# Substitutions in a nanobody modelled against SecC

The target is the zinc chelation protein SecC from Gammaproteobacteria: MTPDAIDSDVKKLIELLGTNTMPVYLDVKPEPYSQVVGCFPAVKEKISRDGGTQELGWQIWKTDIIVEAEFHAVWKSPDGKLIDITPKQISVPRILFLPAPGEKYNGSQVDNIRINITQNRLVDDFVEISKAIFRIENKGDRAFEYELKLNGQEAHIHETLNQMKTALYVMIMQGLSRNSPCFCQSGKKYKHCHGNKLDKALNRI

The starting binder is a 113-residue nanobody (VHH): DVQLQASGGGSVQAGGSLRLSCVASQNISKFFLMGWYRQVPGSQRERVALIFQNITAYAGSVEGRFTISRDNAKNSIYLQMNNLKPEDSAVYYCRAENFREYWGQGTQVTVSS

Modelled complex:
């Protein structure tokens, strides 16, 4: 969700992003021709219709477990006002936006940047699984396409990663840790079960 | 395409109970995650309860009072809400997720003092 304030968690993410710009809250006013996942085409269309320019940056989200930056484009009106014209999956009246004037968009998808804001190391695993999902979804030429097309092996891995991400999320919301029983009901602790497999895949051990 | 329809809201006195239902247009066994969220006008939507397979999670403010359950035969999830408080007043939305996220239209719950 949109952060209520620029708190210490948000400031840490901004510092990590290194844009040397100030974050700003701006209004979300979706255009009829815009779609949830289509900020770049929507801004291009807005400019062709109404003038102005594209402003690149990061929209910033906060949950109870992470702060997250999502690469994004907003419309800058001819009189200099920033407006987000892209609808959100859950309607919000405003976003927190960090301008990134040194960035360029080359047409490929850009992964979100996430920081664990808790003391729970399961959240670190959740972040790593999210990165793995992005990598399989956007491998090679897929990063330039909206429609996801996977072969049978890739589809299986993708489904497994998504199920693991979901399992971790529910464990975290339950207040469980890496020392808790694994979601797969093996009878082992997560850290000795699926957590061990993840640790090996991430070269932690 | 997946449709979720939430129902069972209404007005109730503090200390009362309500049971919310969410019916899916498709077999709910195909979803990884299902749950209930709520939103008060002018505030962000907040998580209330989640269910994944045999594990559940609750917001701290509702734990011990609310119970999420699933009935695969009826393609439904439920939220049993007991000992309702005025601060539980909100629009309640059901959510289902596999590779995509699906939301119901919501059902209003109003708890009077």
């Amino acid at each position: 969700m949109t952060p209520d304030a620029i708190d210490s968690d948000v400031k840490k993410l901004i510092e990590l992003l290194g844009t040397n710009t100030m974050p700003v809250y701006l209004d979300v006013k979706p255009e009829p021709y815009s779609q949830v996942v289509g900020c770049f085409p929507a801004v291009k269309e807005k400019i062709s219709r109404d003038g102005g320019t594209q402003e690149l940056g990061w929209q910033i989200w906060k949950t109870d477990i992470i702060v997250e930056a999502e690469f994004h484009a907003v419309w800058k009106s001819p009189d200099g006002k920033l407006i987000d014209i892209t609808p959100k999956q859950i309607s919000v009246p405003r976003i927190l936006f960090l301008p990134a004037p040194g960035e360029k968009y080359n047409g490929s998808q850009v992964d979100n940047i996430r920081i664990n804001i808790t003391q729970n190391r399961l959240v670190d695993d959740f972040v790593e699984i999210s990165k793995a999902i992005f990598r399989i979804e956007n491998k090679g030429d897929r990063a330039f396409e909206y429609e996801l097309k996977l072969n049978g092996q890739e589809a299986h891995i993708h489904e497994t990663l998504n199920q693991m991400k979901t399992a971790l999320y529910v464990m975290i919301m339950q207040g469980l840790s890496r020392n808790s029983p694994c979601f797969c009901q093996s009878g082992k602790k997560y850290k000795h079960c699926h957590g061990n497999k993840l640790d090996k895949a991430l070269n932690r051990i | 395409d997946v449709q979720l329809q939430a129902s069972g809201g209404g007005s109730v006195q503090a200390g009362g109970s309500l049971r919310l239902s969410c019916v899916a247009s498709q077999n709910i066994s195909k979803f990884f995650l299902m749950g209930w969220y709520r939103q008060v006008p002018g505030s962000q939507r907040e998580r209330v309860a989640l269910i994944f397979q045999n594990i559940t999670a609750y917001a701290g403010s509702v734990e011990g009072r609310f119970t999420i359950s699933r009935d695969n035969a009826k393609n439904s999830i439920y939220l049993q809400m007991n000992n309702l408080k005025p601060e539980d007043s909100a629009v309640y939305y059901c959510r289902a997720e596999n590779f995509r996220e699906y939301w119901g239209q919501g059902t209003q719950v109003t708890v009077s003092s």

Residues are numbered sequentially along each chain, without an antibody numbering scheme. All the complexes here are computer models, so every binding outcome is a prediction and nothing has been measured.

The site centres on a helical stretch of SecC from His158 to Gln174. Its earlier part is polar (His158, Glu159, Asn162, Gln163), while its later part offers more hydrophobic surface (Thr166, Ala167, Tyr169, Val170, Met173). Target loop residues, including Met1, Asp64, Gln89 and Ile90, lie around the edges.

The starting nanobody meets the helix with Phe32 and Leu33 from CDR1, Leu50, Phe52, Ile55, Thr56 and Ala57 from CDR2, and Phe99 from CDR3. Its framework also takes part, notably through a salt bridge from Arg47 to target Asp64. Each design below is built on and compared with the baseline, meaning the best design up to that point.

## F32L

With F32L in CDR1, the modelled interface improves. Binder Phe32 lies across target Glu159, Asn162, Gln163 and Thr166, whereas the smaller leucine settles against Asn162 and Thr166.

Its neighbours adjust too. Binder Leu33 picks up target Tyr169, Ile55 reaches Ala167, and Phe52 trades Val170 for Gln163. Binder Phe99 loses Glu159, and Gln44 gives up a hydrogen bond to the backbone of target Thr2. One reading is that leucine keeps the useful nonpolar contact with Thr166 while letting the surrounding side chains sit better on the helix. F32L enters the baseline.

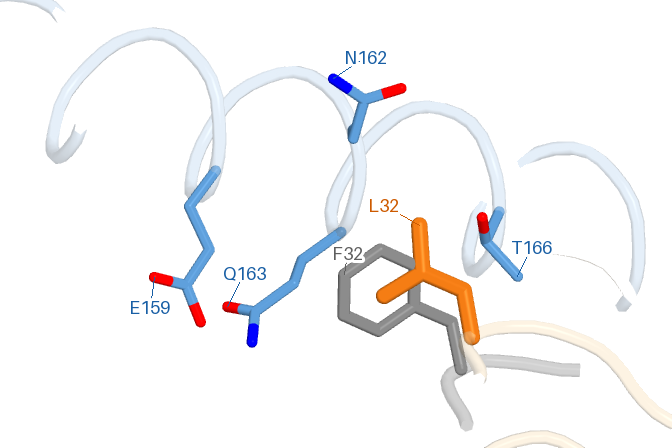
F32L beside target Glu159, Asn162, Gln163 and Thr166, with the old side chain in gray, the new one in orange and target residues in blue. Throughout, dashed lines are the polar contacts of just the one model drawn; only those that persist from model to model count as bonds in the text.

## L50S/Q53T

The CDR2 pair L50S/Q53T is expected to hurt badly. In the baseline, binder Leu50 rests on target Tyr169 and Met173, while Gln53 only grazes Gln163. The variant cannot be placed reliably on the target, so there are no new contacts to read.

Serine is too short and polar to replace a leucine between aromatic and methionine side chains. That makes L50S the likelier cause, although this design cannot separate the two substitutions. Neither is kept.

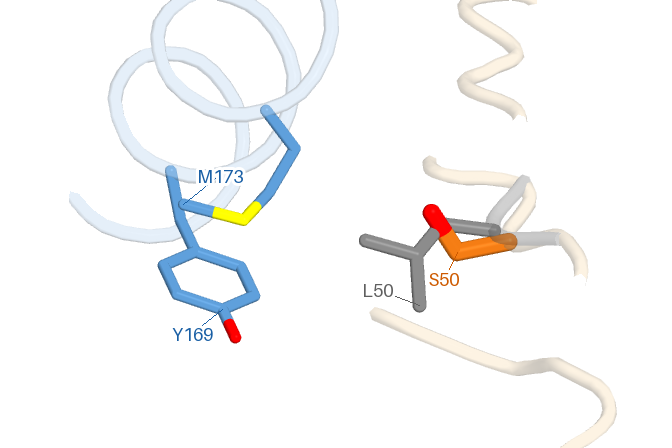
L50S near target Tyr169 and Met173, with the variant laid onto the baseline's pose.

## F52D

F52D makes the modelled interface deteriorate sharply. Binder Phe52, in CDR2, covers target Gln163, Thr166 and Ala167, and with aspartate there the model finds no convincing binding arrangement.

Alanine's small side chain leaves room for a ring to lie close to the helix. Aspartate probably fails to cover that surface, and it brings a charge to a patch with no positive partner. Phe52 stays.

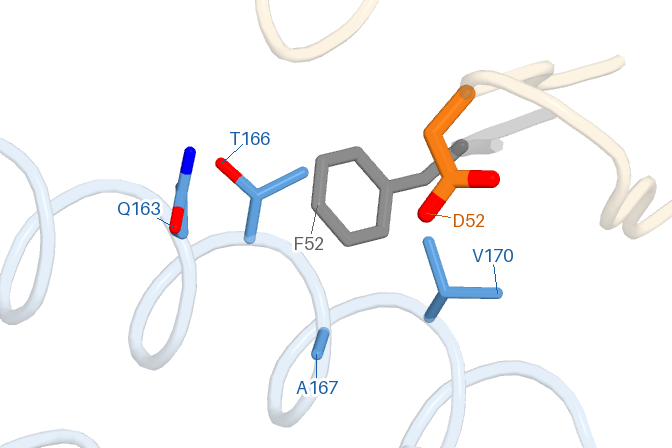
F52D with target Gln163, Thr166, Ala167 and Val170.

## L33I/F52G

Combining L33I in CDR1 with F52G in CDR2 is also predicted to do severe damage. Binder Leu33 normally sits against target Thr166 and Tyr169, so it shares Thr166 with Phe52. The double variant has no dependable pose.

Glycine removes the Phe52 side chain altogether and loosens the backbone, while isoleucine moves the branch at position 33 closer to the main chain. Losing the ring could be enough to explain the result, but the effect of L33I alone is unknown. Both are discarded.

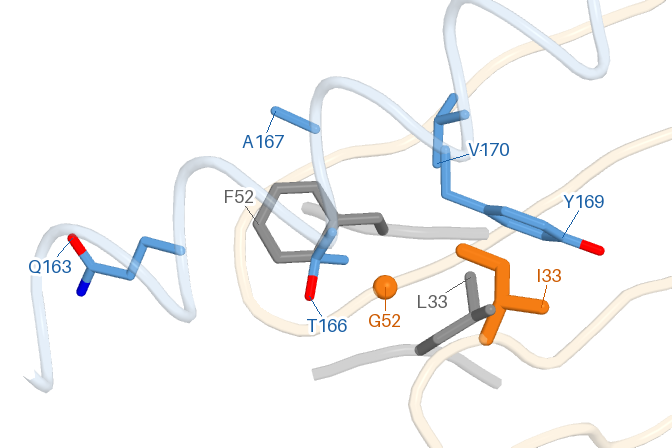
L33I/F52G with target Gln163, Thr166, Ala167, Tyr169 and Val170.

## F52Y

With F52Y, predicted binding falls steeply. Tyrosine retains the ring that lies on target Gln163, Thr166 and Ala167 and adds only a hydroxyl, yet the complex no longer models with confidence.

Aromatic character is evidently not enough at binder position 52. The hydroxyl may have no room, or it may be buried without a hydrogen-bond partner. The baseline keeps phenylalanine.

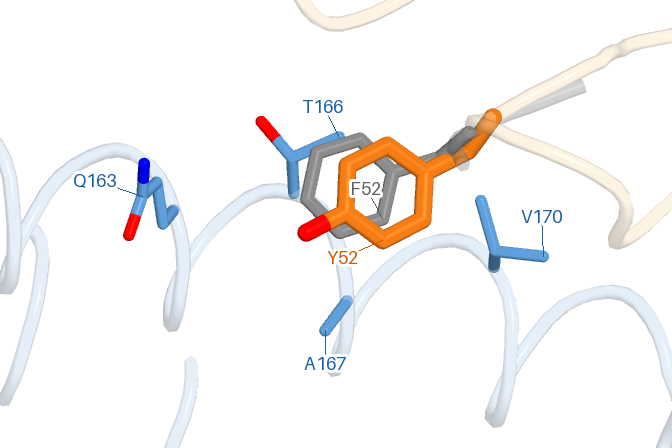
F52Y alongside target Gln163, Thr166, Ala167 and Val170.

## N54R

N54R, in CDR2, is expected to hurt a great deal. Binder Asn54 makes only glancing contact with target Gln185, but the arginine variant yields no trustworthy pose.

So slight a contact does not explain the loss. Asparagine readily adopts the backbone angles of tight turns, so it may help shape the loop that presents Phe52 and Ile55. A long, charged arginine may also be hard to accommodate. The substitution is dropped.

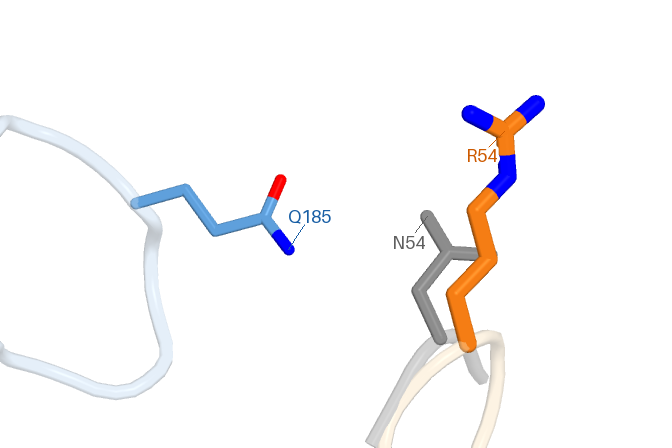
N54R next to target Gln185.

## N54L

The modelled interface deteriorates heavily with N54L as well. This variant does have a pose, in which binder Leu54 makes no consistent contact with the target, where asparagine brushed Gln185. Next door, Ile55 loses target Ala167, and in the framework Gln44 gains a hydrogen bond to target Asp4.

These changes are small for such a large effect. Since a charged and a hydrophobic replacement both fare poorly, a role for asparagine in loop shape fits better than a problem with charge alone. Asn54 is retained.

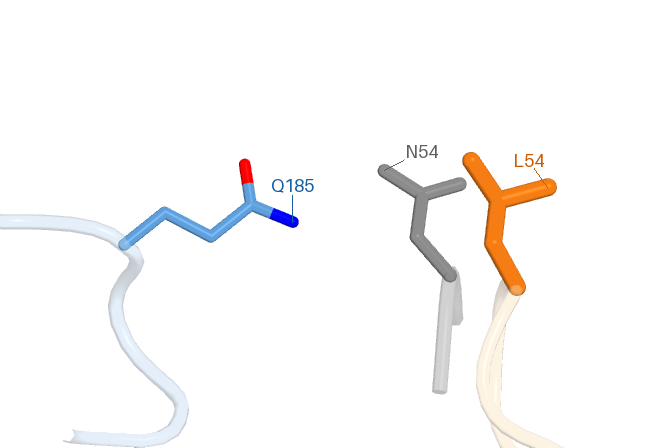
N54L next to target Gln185.

## F52L

F52L brings a large drop in predicted binding. The phenylalanine's contacts with target Gln163, Thr166 and Ala167 give way to a complex too uncertain to interpret.

Leucine is hydrophobic, but it is smaller and lacks a flat face. Together with the aspartate, glycine and tyrosine designs, this suggests that the patch selects for the particular size and shape of an unsubstituted phenyl ring. The same swap that helps at binder position 32 is rejected here.

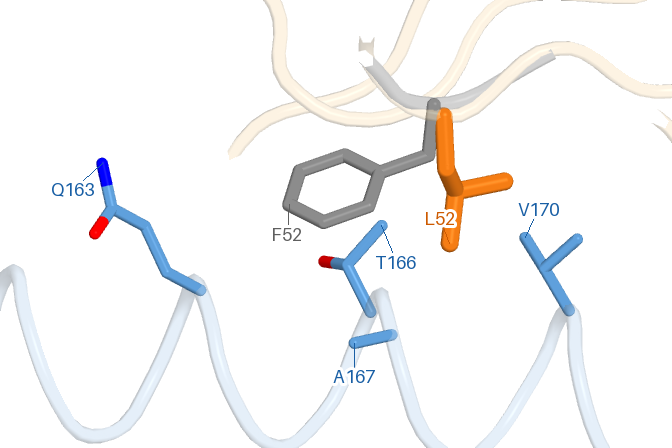
F52L near target Gln163, Thr166, Ala167 and Val170, with the variant superimposed on the baseline's pose.

## Q53K/F99Y

Q53K in CDR2 together with F99Y in CDR3 is expected to help. The contacts hardly change: binder Lys53 skims target Gln163 as glutamine did, and Tyr99 lies against His158 and Asn162 as phenylalanine did.

Both positions face the polar part of the helix, where a flexible lysine or a tyrosine hydroxyl could plausibly be at home. The contacts do not reveal the source of the gain, however, and neither substitution can be credited individually. Both join F32L in the baseline.

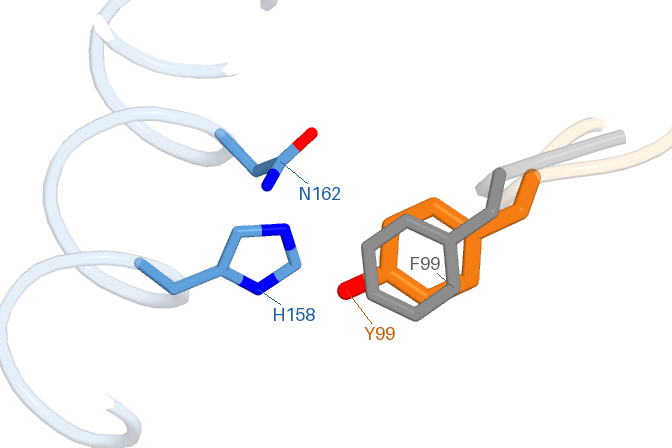
F99Y with target His158 and Asn162.

## A57P/E101D

With A57P in CDR2 and E101D in CDR3, the modelled interface deteriorates. Binder Ala57 sits snugly on target Met173 and Gln174, whereas proline only just reaches Val170 and Gln174. Binder Glu101 rests against target Gln89, and the shorter aspartate instead meets it through a backbone hydrogen bond.

The whole nanobody shifts. Its Leu50 loses Met173, Ile55 loses Ala167, and Phe52 exchanges Gln163 for Val170. In the framework, Gln44 regains its hydrogen bond to the backbone of target Thr2, and Arg45 meets Ile90. Peripheral gains apparently do not repay looser CDR2 packing. Proline's rigid backbone is a plausible cause, but E101D may contribute, and neither is carried forward.

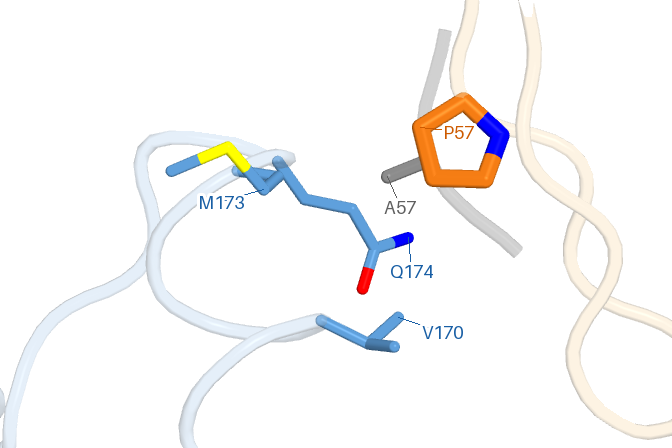
A57P with target Val170, Met173 and Gln174.

## L32Q

L32Q is expected to hurt. In the current baseline, binder Leu32 contacts target Asn162, Gln163 and Thr166. Glutamine keeps the packing on Asn162 and Gln163 and forms a hydrogen bond to Thr166. Elsewhere, hydrogen bonds disappear between binder Arg47 and target Tyr169, and between the backbone of binder Thr56 and target Gln174.

A new hydrogen bond is not automatically a gain, because both partners must first give up bonds to water. Nonpolar packing on Thr166 may simply be worth more. Leu32 remains.

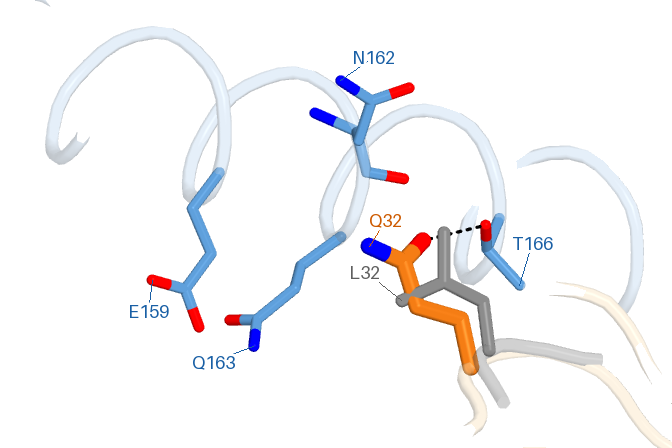
L32Q among target Glu159, Asn162, Gln163 and Thr166.

## L32N

Predicted binding likewise weakens with L32N. Binder Asn32 hydrogen-bonds to target Gln163 and still touches Thr166, but it loses leucine's contact with Asn162.

Asparagine is close to leucine in size and branching, which points to polarity as the drawback. With both amides and phenylalanine behind leucine, this position appears to prefer a medium-sized hydrophobic side chain despite its polar surroundings. The baseline is unchanged.

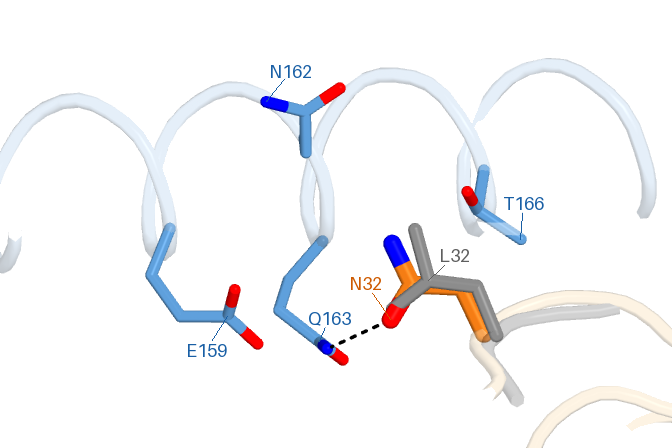
L32N among target Glu159, Asn162, Gln163 and Thr166.

## I55L

The modelled interface improves with I55L in CDR2. Binder residue 55 lies on target Ala167 and Val170 both before and after, so the list of partners does not account for the gain.

The two side chains are isomers, but leucine branches one carbon farther from the backbone. That may fit this small hydrophobic patch better or ease strain in the loop. I55L is added to the baseline.

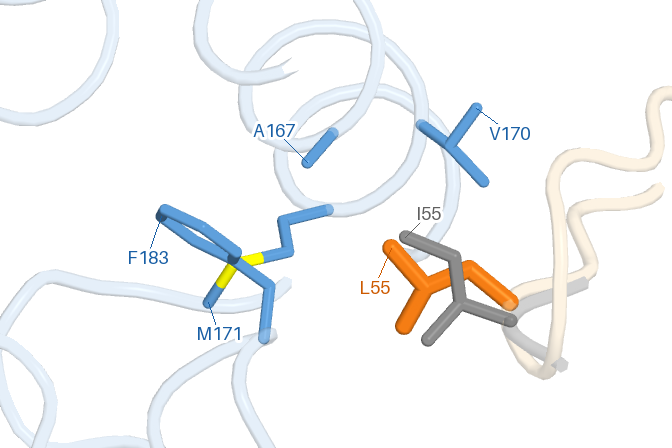
I55L with target Ala167, Val170, Met171 and Phe183.

## L50T

L50T causes a major deterioration of the modelled interface. Binder Leu50 spans target Tyr169 and Met173, and with threonine in its place no reliable pose emerges.

Threonine has a methyl group, but it is shorter than leucine and partly polar, so it probably leaves this hydrophobic surface poorly covered. This single substitution also strengthens the suspicion that L50S drove the earlier L50S/Q53T result. Leu50 stays.

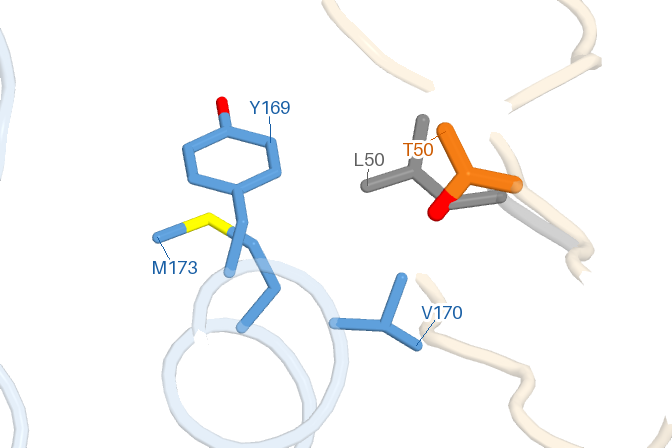
L50T near target Tyr169, Val170 and Met173, with the variant placed on the baseline's pose.

## Y99Q

Y99Q leaves predicted binding essentially unchanged. In this baseline, binder Tyr99 leans on target His158, while glutamine makes only light contact with Glu137, His158 and Asn162.

Giving up the ring costs little, which suggests that this polar end of the site tolerates quite different side chains. With no clear gain, Tyr99 is kept.

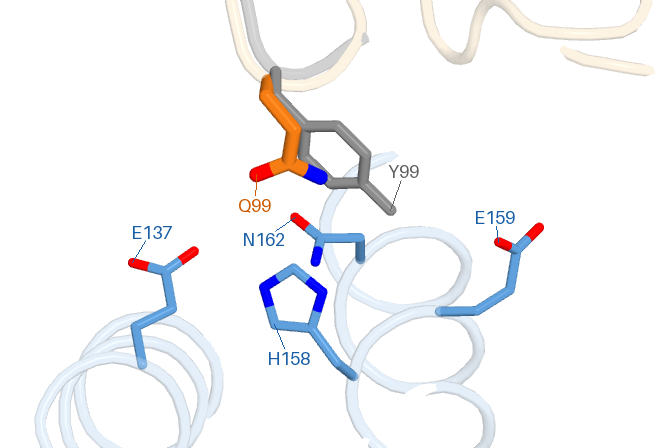
Y99Q with target Glu137, His158, Glu159 and Asn162.

## The resulting design

The best design overall is F32L/Q53K/I55L/F99Y: DVQLQASGGGSVQAGGSLRLSCVASQNISKFLLMGWYRQVPGSQRERVALIFKNLTAYAGSVEGRFTISRDNAKNSIYLQMNNLKPEDSAVYYCRAENYREYWGQGTQVTVSS

It is predicted to bind far better than the starting nanobody, and its interface is modelled with confidence. In this model, binder Lys53 hydrogen-bonds to target Gln163 and Asn54 rests against Gln185, both closer engagements than the light touches seen earlier.

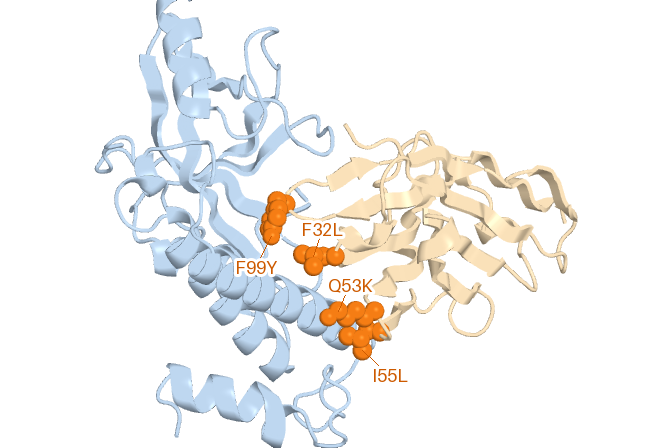
The final complex, with the target in pale blue, the binder in pale orange and side chains that differ from the start as orange spheres.

## What SecC wants from a binder

The predictions favor closely fitted hydrophobic packing along the target helix, carried mainly by CDR2. They call for phenylalanine at binder position 52 over target Gln163, Thr166 and Ala167, and for leucine at 50 against Tyr169 and Met173. Leucine is also preferred at 55, on Ala167 and Val170, and at 32, beside Asn162 and Thr166. Asn54 is best preserved despite its modest contact, possibly because it shapes the loop.

Binder Leu33, the Arg47 salt bridge to target Asp64 and the Thr56 backbone hydrogen bond to target Gln174 all feature in the final model, though none is tested alone. Lys53 and Tyr99 are favored as a pair, and glutamine serves about as well at 99.

The models argue against small polar residues at 50, any of the tested replacements at 52 or 54, and amides at 32, even when these form hydrogen bonds. They also disfavor the A57P/E101D pair, which loosens CDR2's modelled hold on the helix.